# Design review: a minibinder against a Rhodobacterales DUF1127 protein

This site posed the problem of covering hydrophobic side chains while accommodating the charges around them. The target, a DUF1127 domain-containing protein from Rhodobacterales, presented leucines and isoleucines among glutamates, an aspartate and arginines on a largely helical surface.

Target sequence, possibly one domain of the protein: MAYVSNSAPQFAGLMARLHNLRDALRTRMAQHARYRQTRDELQALSSRELADLGIHRSEIARIAHEAARGI

Starting 82-residue binder: MSLEKLQENVLKKAKSFDEEKIEKFARMFGRLFAARAKSLDEESEKKVRKMFEKFLEKAKKKGLVDEKIVDEIYEEFVELLN

A model of the two together, with the target as the first chain:
């Protein structure tokens, strides 16, 4: 069975796409802020503190990226 | 590195960090566990939630973080899951 209603879905689709764009931008900004937050926290640790946690400095970016993905 | 190992290292090496740093680690772990949980099915999400809850209970029981702060961190974690 084919559904035939082009005018109302077309306007709803446009508004949905605009809302999705706004939400995507908001999400990207929040993700970047979270990435920087986690990165800066780990970068501020001494080498001794990182060793105690078992974190190599080369892992800091990956961990910060993972923390940001929750947004 | 696994989130479980990170939590274990903080608890094991707690005397190497002051309370402020332990609070920051706990908030960071909340972000990491929430990210992990949101990528999983409902049953796996519950397991990840329980792991973080157990960490917070241990930190509180060991006196590493004030109870008020533990409650705040848990509420932040729940908000991240939404």
């Amino acid at each position: 069975m084919a559904y035939v209603s082009n005018s109302a879905p077309q306007f709803a689709g446009l508004m949905a796409r605009l809302h999705n764009l706004r939400d995507a931008l908001r999400t990207r900004m929040a993700q970047h802020a979270r990435y920087r937050q986690t990165r800066d926290e780990l970068q501020a640790l001494s080498s001794r503190e990182l060793a105690d946690l078992g974190i190599h400095r080369s892992e800091i970016a990956r961990i910060a990226h993972e923390a940001a993905r929750g947004i | 590195m696994s989130l479980e190992k990170l939590q274990e290292n903080v608890l094991k090496k707690a005397k190497s960090f002051d309370e402020e740093k332990i609070e920051k680690f706990a908030r960071m772990f909340g972000r990491l566990f929430a990210a992990r949980a949101k990528s999983l099915d409902e049953e796996s999400e519950k397991k990840v939630r329980k792991m973080f809850e157990k960490f917070l209970e241990k930190a509180k029981k060991k006196g590493l973080v004030d109870e008020k702060i533990v409650d705040e961190i848990y509420e932040e974690f729940v908000e991240l899951l939404n």

Nothing here was measured; all structures and binding effects were computational predictions. In each round, a script mutated the parent sequence, meaning the best binder up to that point.

## Round 1: Met1 to Pro

Binder Met1 only grazed target Gly54, Glu59 and Arg62. The complex bearing Pro1 was predicted to be tighter than the starting one, and the mutation was kept. Proline settled against target Gly54, perhaps because its rigid ring steadied the end of the chain.

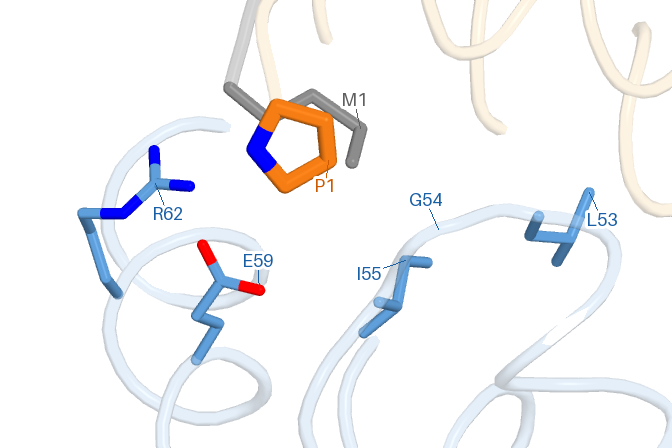
Met1 (gray) to Pro (orange), with target residues including Gly54, Glu59 and Arg62 in blue. The close-ups each come from a single predicted structure, whose polar contacts are dashed; the text counts only contacts that most of the models share.

## Round 2: Leu6 to Ile

Leu6, in the binder's first helix, lay against target Leu53 and Ile55. The Ile6 variant was predicted to bind worse and was dropped. Isoleucine kept only Ile55, while binder Val10 met target Leu53 and binder Pro1 shifted from target Gly54 to Glu59. Branching nearer the backbone may have fitted this patch less well.

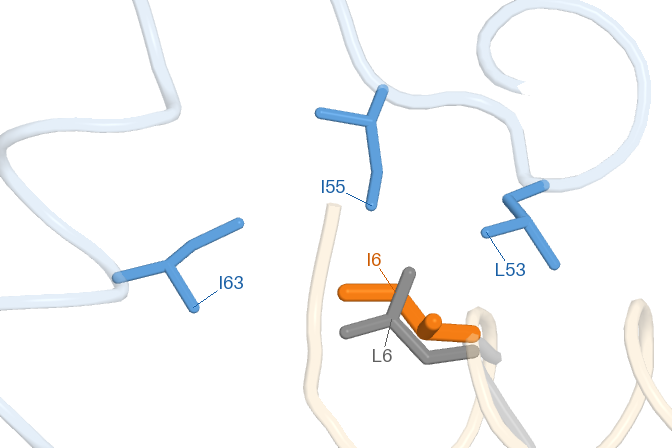
Leu6 to Ile, beside target Leu53, Ile55 and Ile63.

## Round 3: Leu3 to Ser and Lys24 to Met

Binder Leu3 brushed target Glu66, and Lys24, in the binder's second helix, had no stable partner. The pair improved predicted binding and was carried forward. Ser3 made no lasting contact, but Met24 rested on target Glu41. Binder Ala35 also reached target Arg69, while binder Lys21 stopped packing against target Glu49. Methionine plausibly helped by covering the glutamate's nonpolar stem, though neither mutation was tried alone.

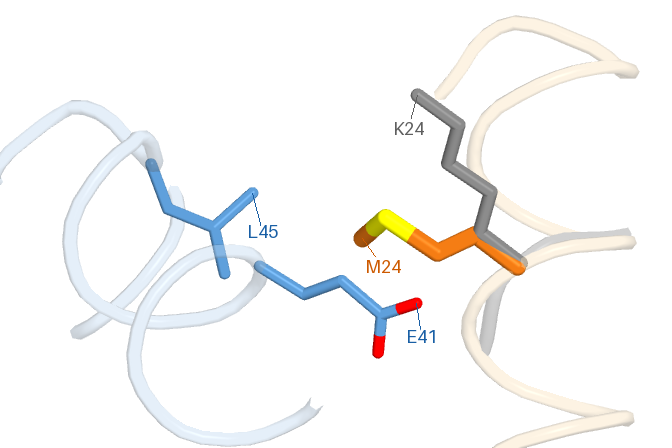
Lys24 to Met, beside target Glu41 and Leu45.

## Round 4: Met24 to Tyr and Phe25 to Trp

Binder Met24 touched target Glu41, and its neighbor Phe25 covered target Leu45 and Leu53. The variant was expected to bind far more weakly than the parent sequence. It could not be placed reliably on the target, so crowding by the larger rings remained only a guess.

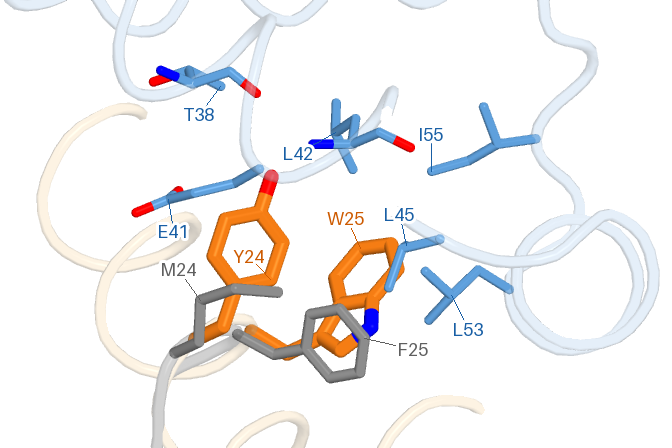
Met24 to Tyr and Phe25 to Trp, overlaid on the parent pose near target Glu41, Leu45 and Leu53.

## Round 5: Pro1 to Lys and Lys13 to Ala

Binder Pro1 sat on target Gly54, and first-helix Lys13 on target Asp52. With both mutations in place, the binder fell far below the parent sequence in predicted binding. Lys1 found no steady partner and Ala13 scarcely reached Asp52. Binder Ser16 and Phe17 also lost their contacts with Asp52, and binder Val10 replaced Leu6 on target Leu53. A loosened hold around the aspartate may have contributed.

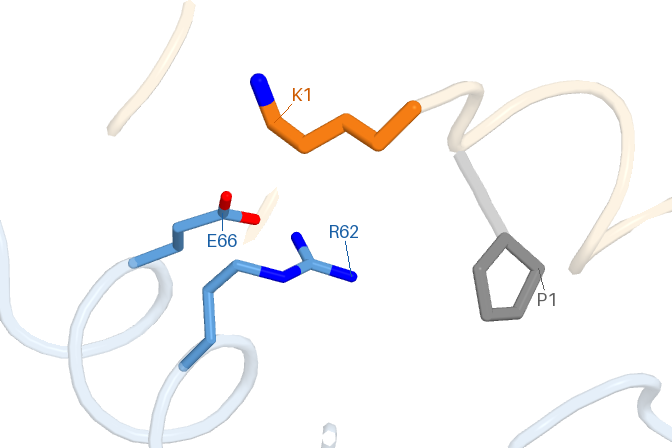
Pro1 to Lys near target Arg62 and Glu66, with the parent binder overlaid on the new pose.

## Round 6: Arg36 to Ile

In this parent sequence, second-helix Arg36 had no persistent target contact. The complex bearing Ile36 was predicted to be far looser, and no dependable binding arrangement emerged. The parent's contacts did not explain the loss.

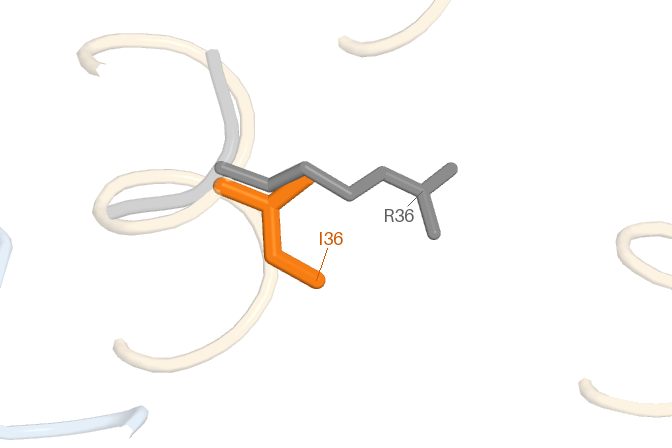
Arg36 to Ile, overlaid on the parent pose, with no target residue near enough to draw.

## Round 7: Pro1 to Gly and Phe25 to Gln

Binder Pro1 touched target Gly54, while binder Phe25 lay across target Leu45 and Leu53. The variant bound far worse in the prediction, and its position on the target was uncertain. A polar amide probably suited the leucines poorly, although a more flexible terminus could have shared the blame.

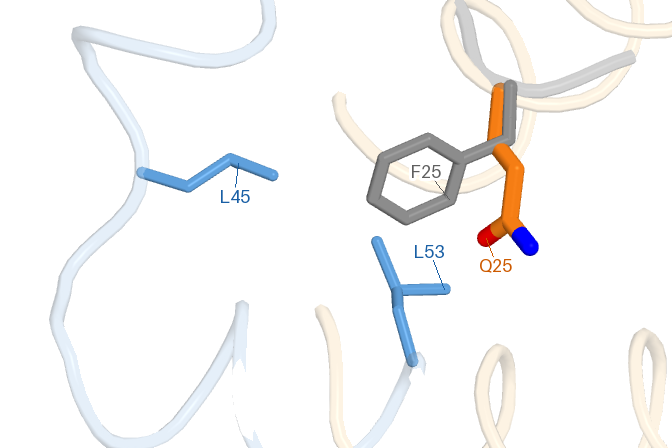
Phe25 to Gln, overlaid on the parent pose beside target Leu45 and Leu53.

## Round 8: Phe25 to Leu and Met28 to Val

Along the binder's second helix, Phe25 contacted target Leu45 and Leu53, and Met28 contacted target Thr38 and Leu42. These mutations improved computed binding and entered the parent sequence. Leu25 kept Leu53, Val28 kept Thr38, and binder Met24 now reached target Leu45. Although each new side chain touched less, smaller hydrophobic groups may have let the helix seat better. Their separate effects were not resolved.

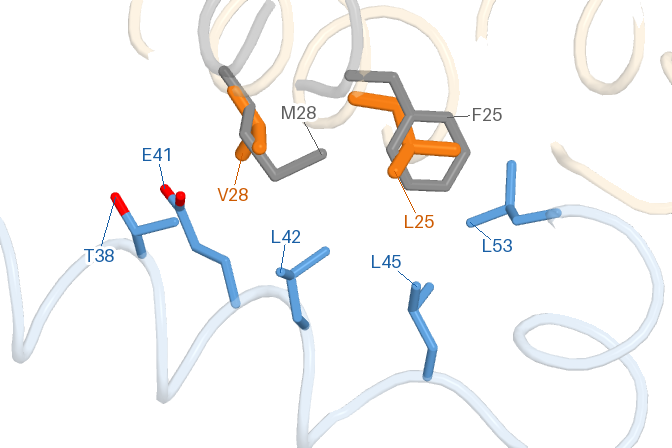
Phe25 to Leu and Met28 to Val, facing target Thr38, Leu42, Leu45 and Leu53.

## Round 9: Arg36 to Leu and Lys38 to Tyr

Binder Arg36 now formed a salt bridge with target Glu66, close to the like charge of target Arg62. Binder Lys38 hydrogen-bonded to the backbone of target Gly70. The variant was expected to bind more weakly and was set aside. Leu36 had no steady contact, and Tyr38 merely leaned on Gly70, suggesting that packing did not repay the lost polar interactions.

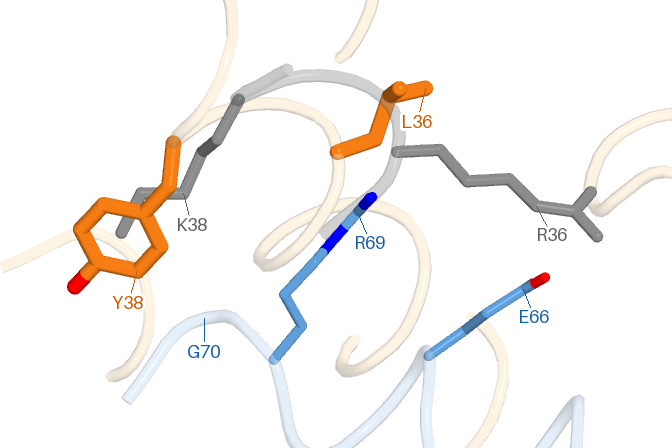
Arg36 to Leu and Lys38 to Tyr, near target Glu66, Arg69 and Gly70.

## Round 10: Leu6 to Lys and Asn9 to Ser

In the binder's first helix, Leu6 touched target Ile55, and Asn9 lay against target Leu53 and hydrogen-bonded to its backbone. With Lys6 and Ser9, the binder was predicted to underperform the parent sequence by a wide margin. Both packing contacts survived, but the hydrogen bond vanished. Serine was probably too short to make it, and a charge beside Ile55 may have added a penalty.

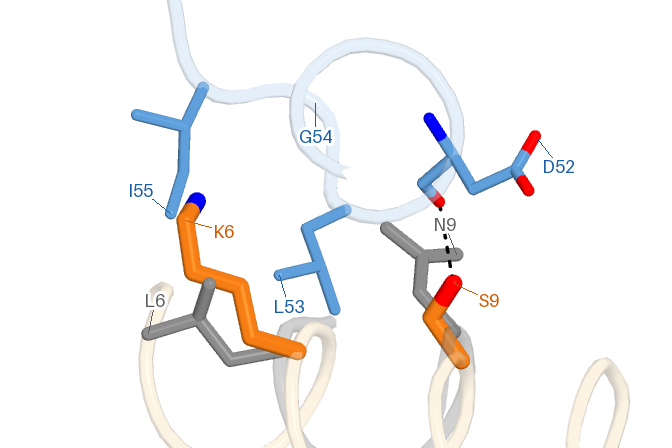
Leu6 to Lys and Asn9 to Ser, alongside target Asp52 through Ile55.

## Round 11: Asn9 to Arg and Leu32 to Met

Binder Asn9 held the backbone of target Leu53, and second-helix Leu32 nestled against target Ile63, Glu66 and Ala67. The mutant complex was modelled as looser than the parent one. Arg9 preserved the hydrogen bond and packing, and binder Lys13 gained a salt bridge to target Asp52, but Met32 lost Glu66. That loss, or the cost of ordering more flexible side chains, may have outweighed the gain.

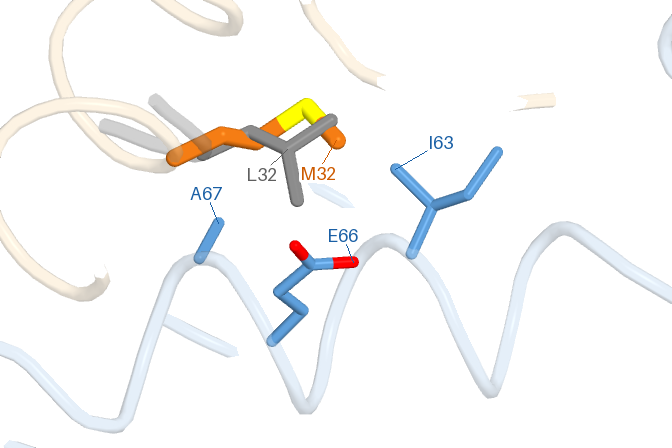
Leu32 to Met, beside target Ile63, Glu66 and Ala67.

## Round 12: Lys13 to Leu and Leu25 to Asn

Binder Lys13 rested on target Asp52, and binder Leu25 on target Leu53. The variant was predicted to bind far worse, with no trustworthy placement. Either mismatch could have been responsible: a hydrocarbon facing an acid, or an amide facing a leucine.

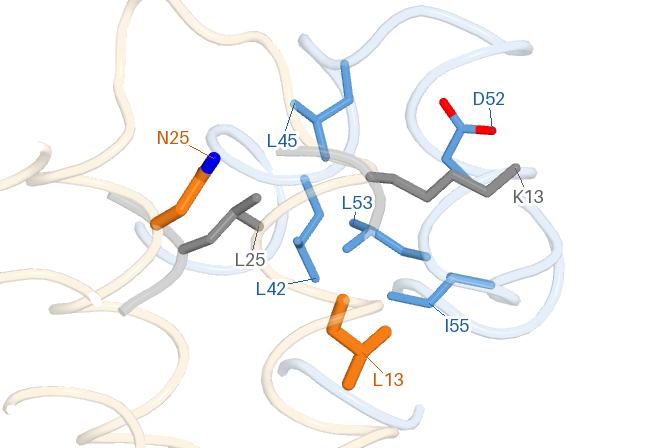
Lys13 to Leu and Leu25 to Asn, overlaid on the parent pose near target Leu45, Asp52 and Leu53.

## Round 13: Phe29 to Asp and Arg36 to Asn

In the binder's second helix, Phe29 skimmed target Leu53 and Arg36 paired with target Glu66. The mutations left predicted binding about unchanged and were not adopted. Asp29 had no stable partner, and Asn36 only grazed target Arg69. Binder Pro1 gained target Gly54 and Ile55, while binder Leu6 lost Ile55. The salt bridge thus seemed dispensable, at least in this combination.

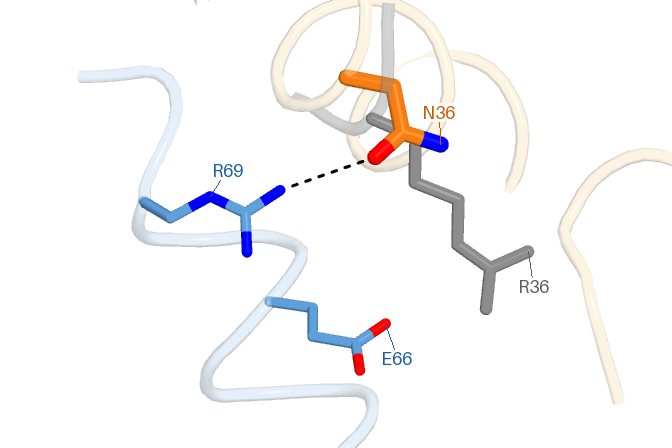
Arg36 to Asn, near target Glu66 and Arg69.

## Round 14: Pro1 to Thr and Phe17 to His

Binder Pro1 made only glancing contacts, including target Gly54, whereas Phe17, in the loop after the binder's first helix, covered target Glu49, Asp52 and Leu53. The variant was expected to bind far more weakly. Neither new residue held a steady contact, although binder Val10 gained target Leu53. The smaller, more polar histidine probably could not replace the phenyl ring, but its effect was not isolated.

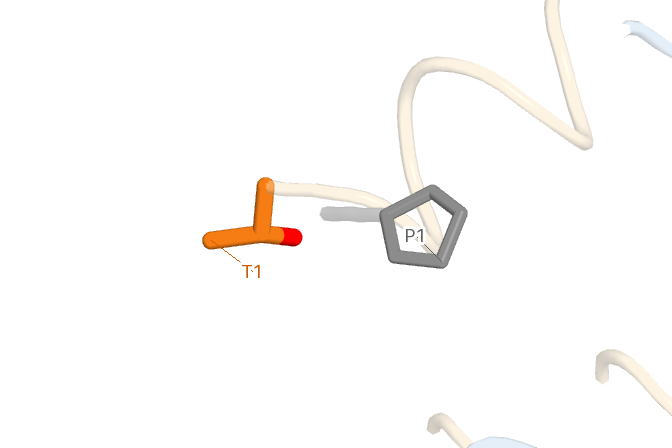
Pro1 to Thr, with the parent binder overlaid on the new pose and no target residue within drawing range.

## Round 15: Arg31 to Ser and Leu32 to Phe

Binder Arg31 formed a salt bridge with target Glu41, hydrogen-bonded to target Thr38 and lay against the like-charged target Arg34. Binder Leu32 touched target Ile63, Glu66 and Ala67. With Ser31 and Phe32, the binder underperformed the parent sequence in the prediction. Phe32 kept leucine's partners, while Ser31 hydrogen-bonded to Arg34 and touched Ala67. Binder Lys38 lost its bond to target Gly70. Giving up the links to Glu41, Thr38 and Gly70 plausibly cost more than relieving the repulsion saved.

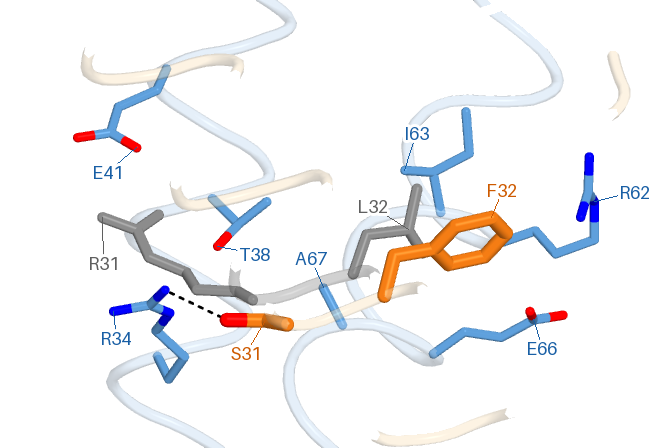
Arg31 to Ser and Leu32 to Phe, among target Arg34, Thr38, Glu41, Ile63, Glu66 and Ala67.

## Round 16: Val28 to Lys and Leu80 to Met

Binder Val28 sat against target Thr38, and Leu80, in the binder's fourth helix, lightly touched target Arg34 and Gly70. The resulting complex was predicted to be far looser, and its geometry was unreliable. Burying a charge at position 28 seemed a likelier cause than the conservative peripheral mutation.

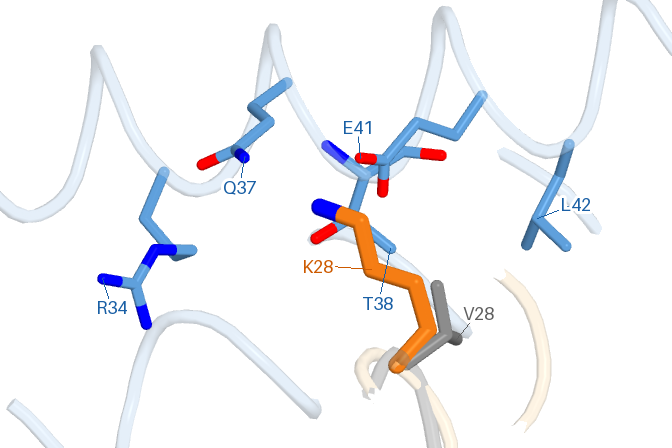
Val28 to Lys, overlaid on the parent pose near target Arg34, Thr38, Glu41 and Leu42.

## The resulting design

The best design came from round 8 and carried Met1 to Pro, Leu3 to Ser, Lys24 to Met, Phe25 to Leu and Met28 to Val. It was predicted to bind far better than the start, with a confidently modelled interface.

Final sequence: PSSEKLQENVLKKAKSFDEEKIEMLARVFGRLFAARAKSLDEESEKKVRKMFEKFLEKAKKKGLVDEKIVDEIYEEFVELLN

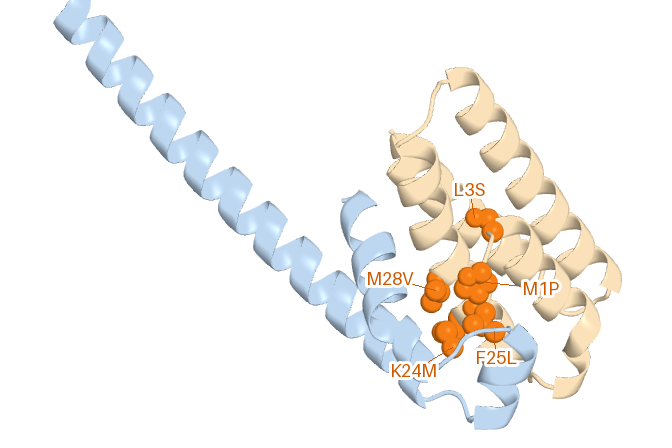
The final complex, with the target pale blue, the binder pale orange and the mutated side chains as orange spheres.

## What this target wants from a binder

The predictions favored a hydrophobic center of modestly sized side chains: binder Met24 against target Glu41 and Leu45, Leu25 against target Leu53, Val28 against target Thr38, and Leu32 against target Ile63 and Ala67. Binder Leu6 and the aromatic Phe17 extended that cover over target Ile55 and Leu53. Proline at binder position 1 was the only gain shown by a lone mutation.

Around this center, they favored polar partners: binder Asn9 and Lys38 for the target backbone, Lys13 and Ser16 for target Asp52, Lys21 for target Glu49, and Arg31 for target Glu41 and Thr38. Binder position 36 appeared to prefer a polar residue without strictly needing a salt bridge.

They disfavored bulky aromatics together at binder positions 24 and 25, amides at 25, lysine at 6 or 28, isoleucine at 6, and aliphatic residues at 13 or 36. Most of these warnings came from paired mutations, so the share owed to each position remained an inference.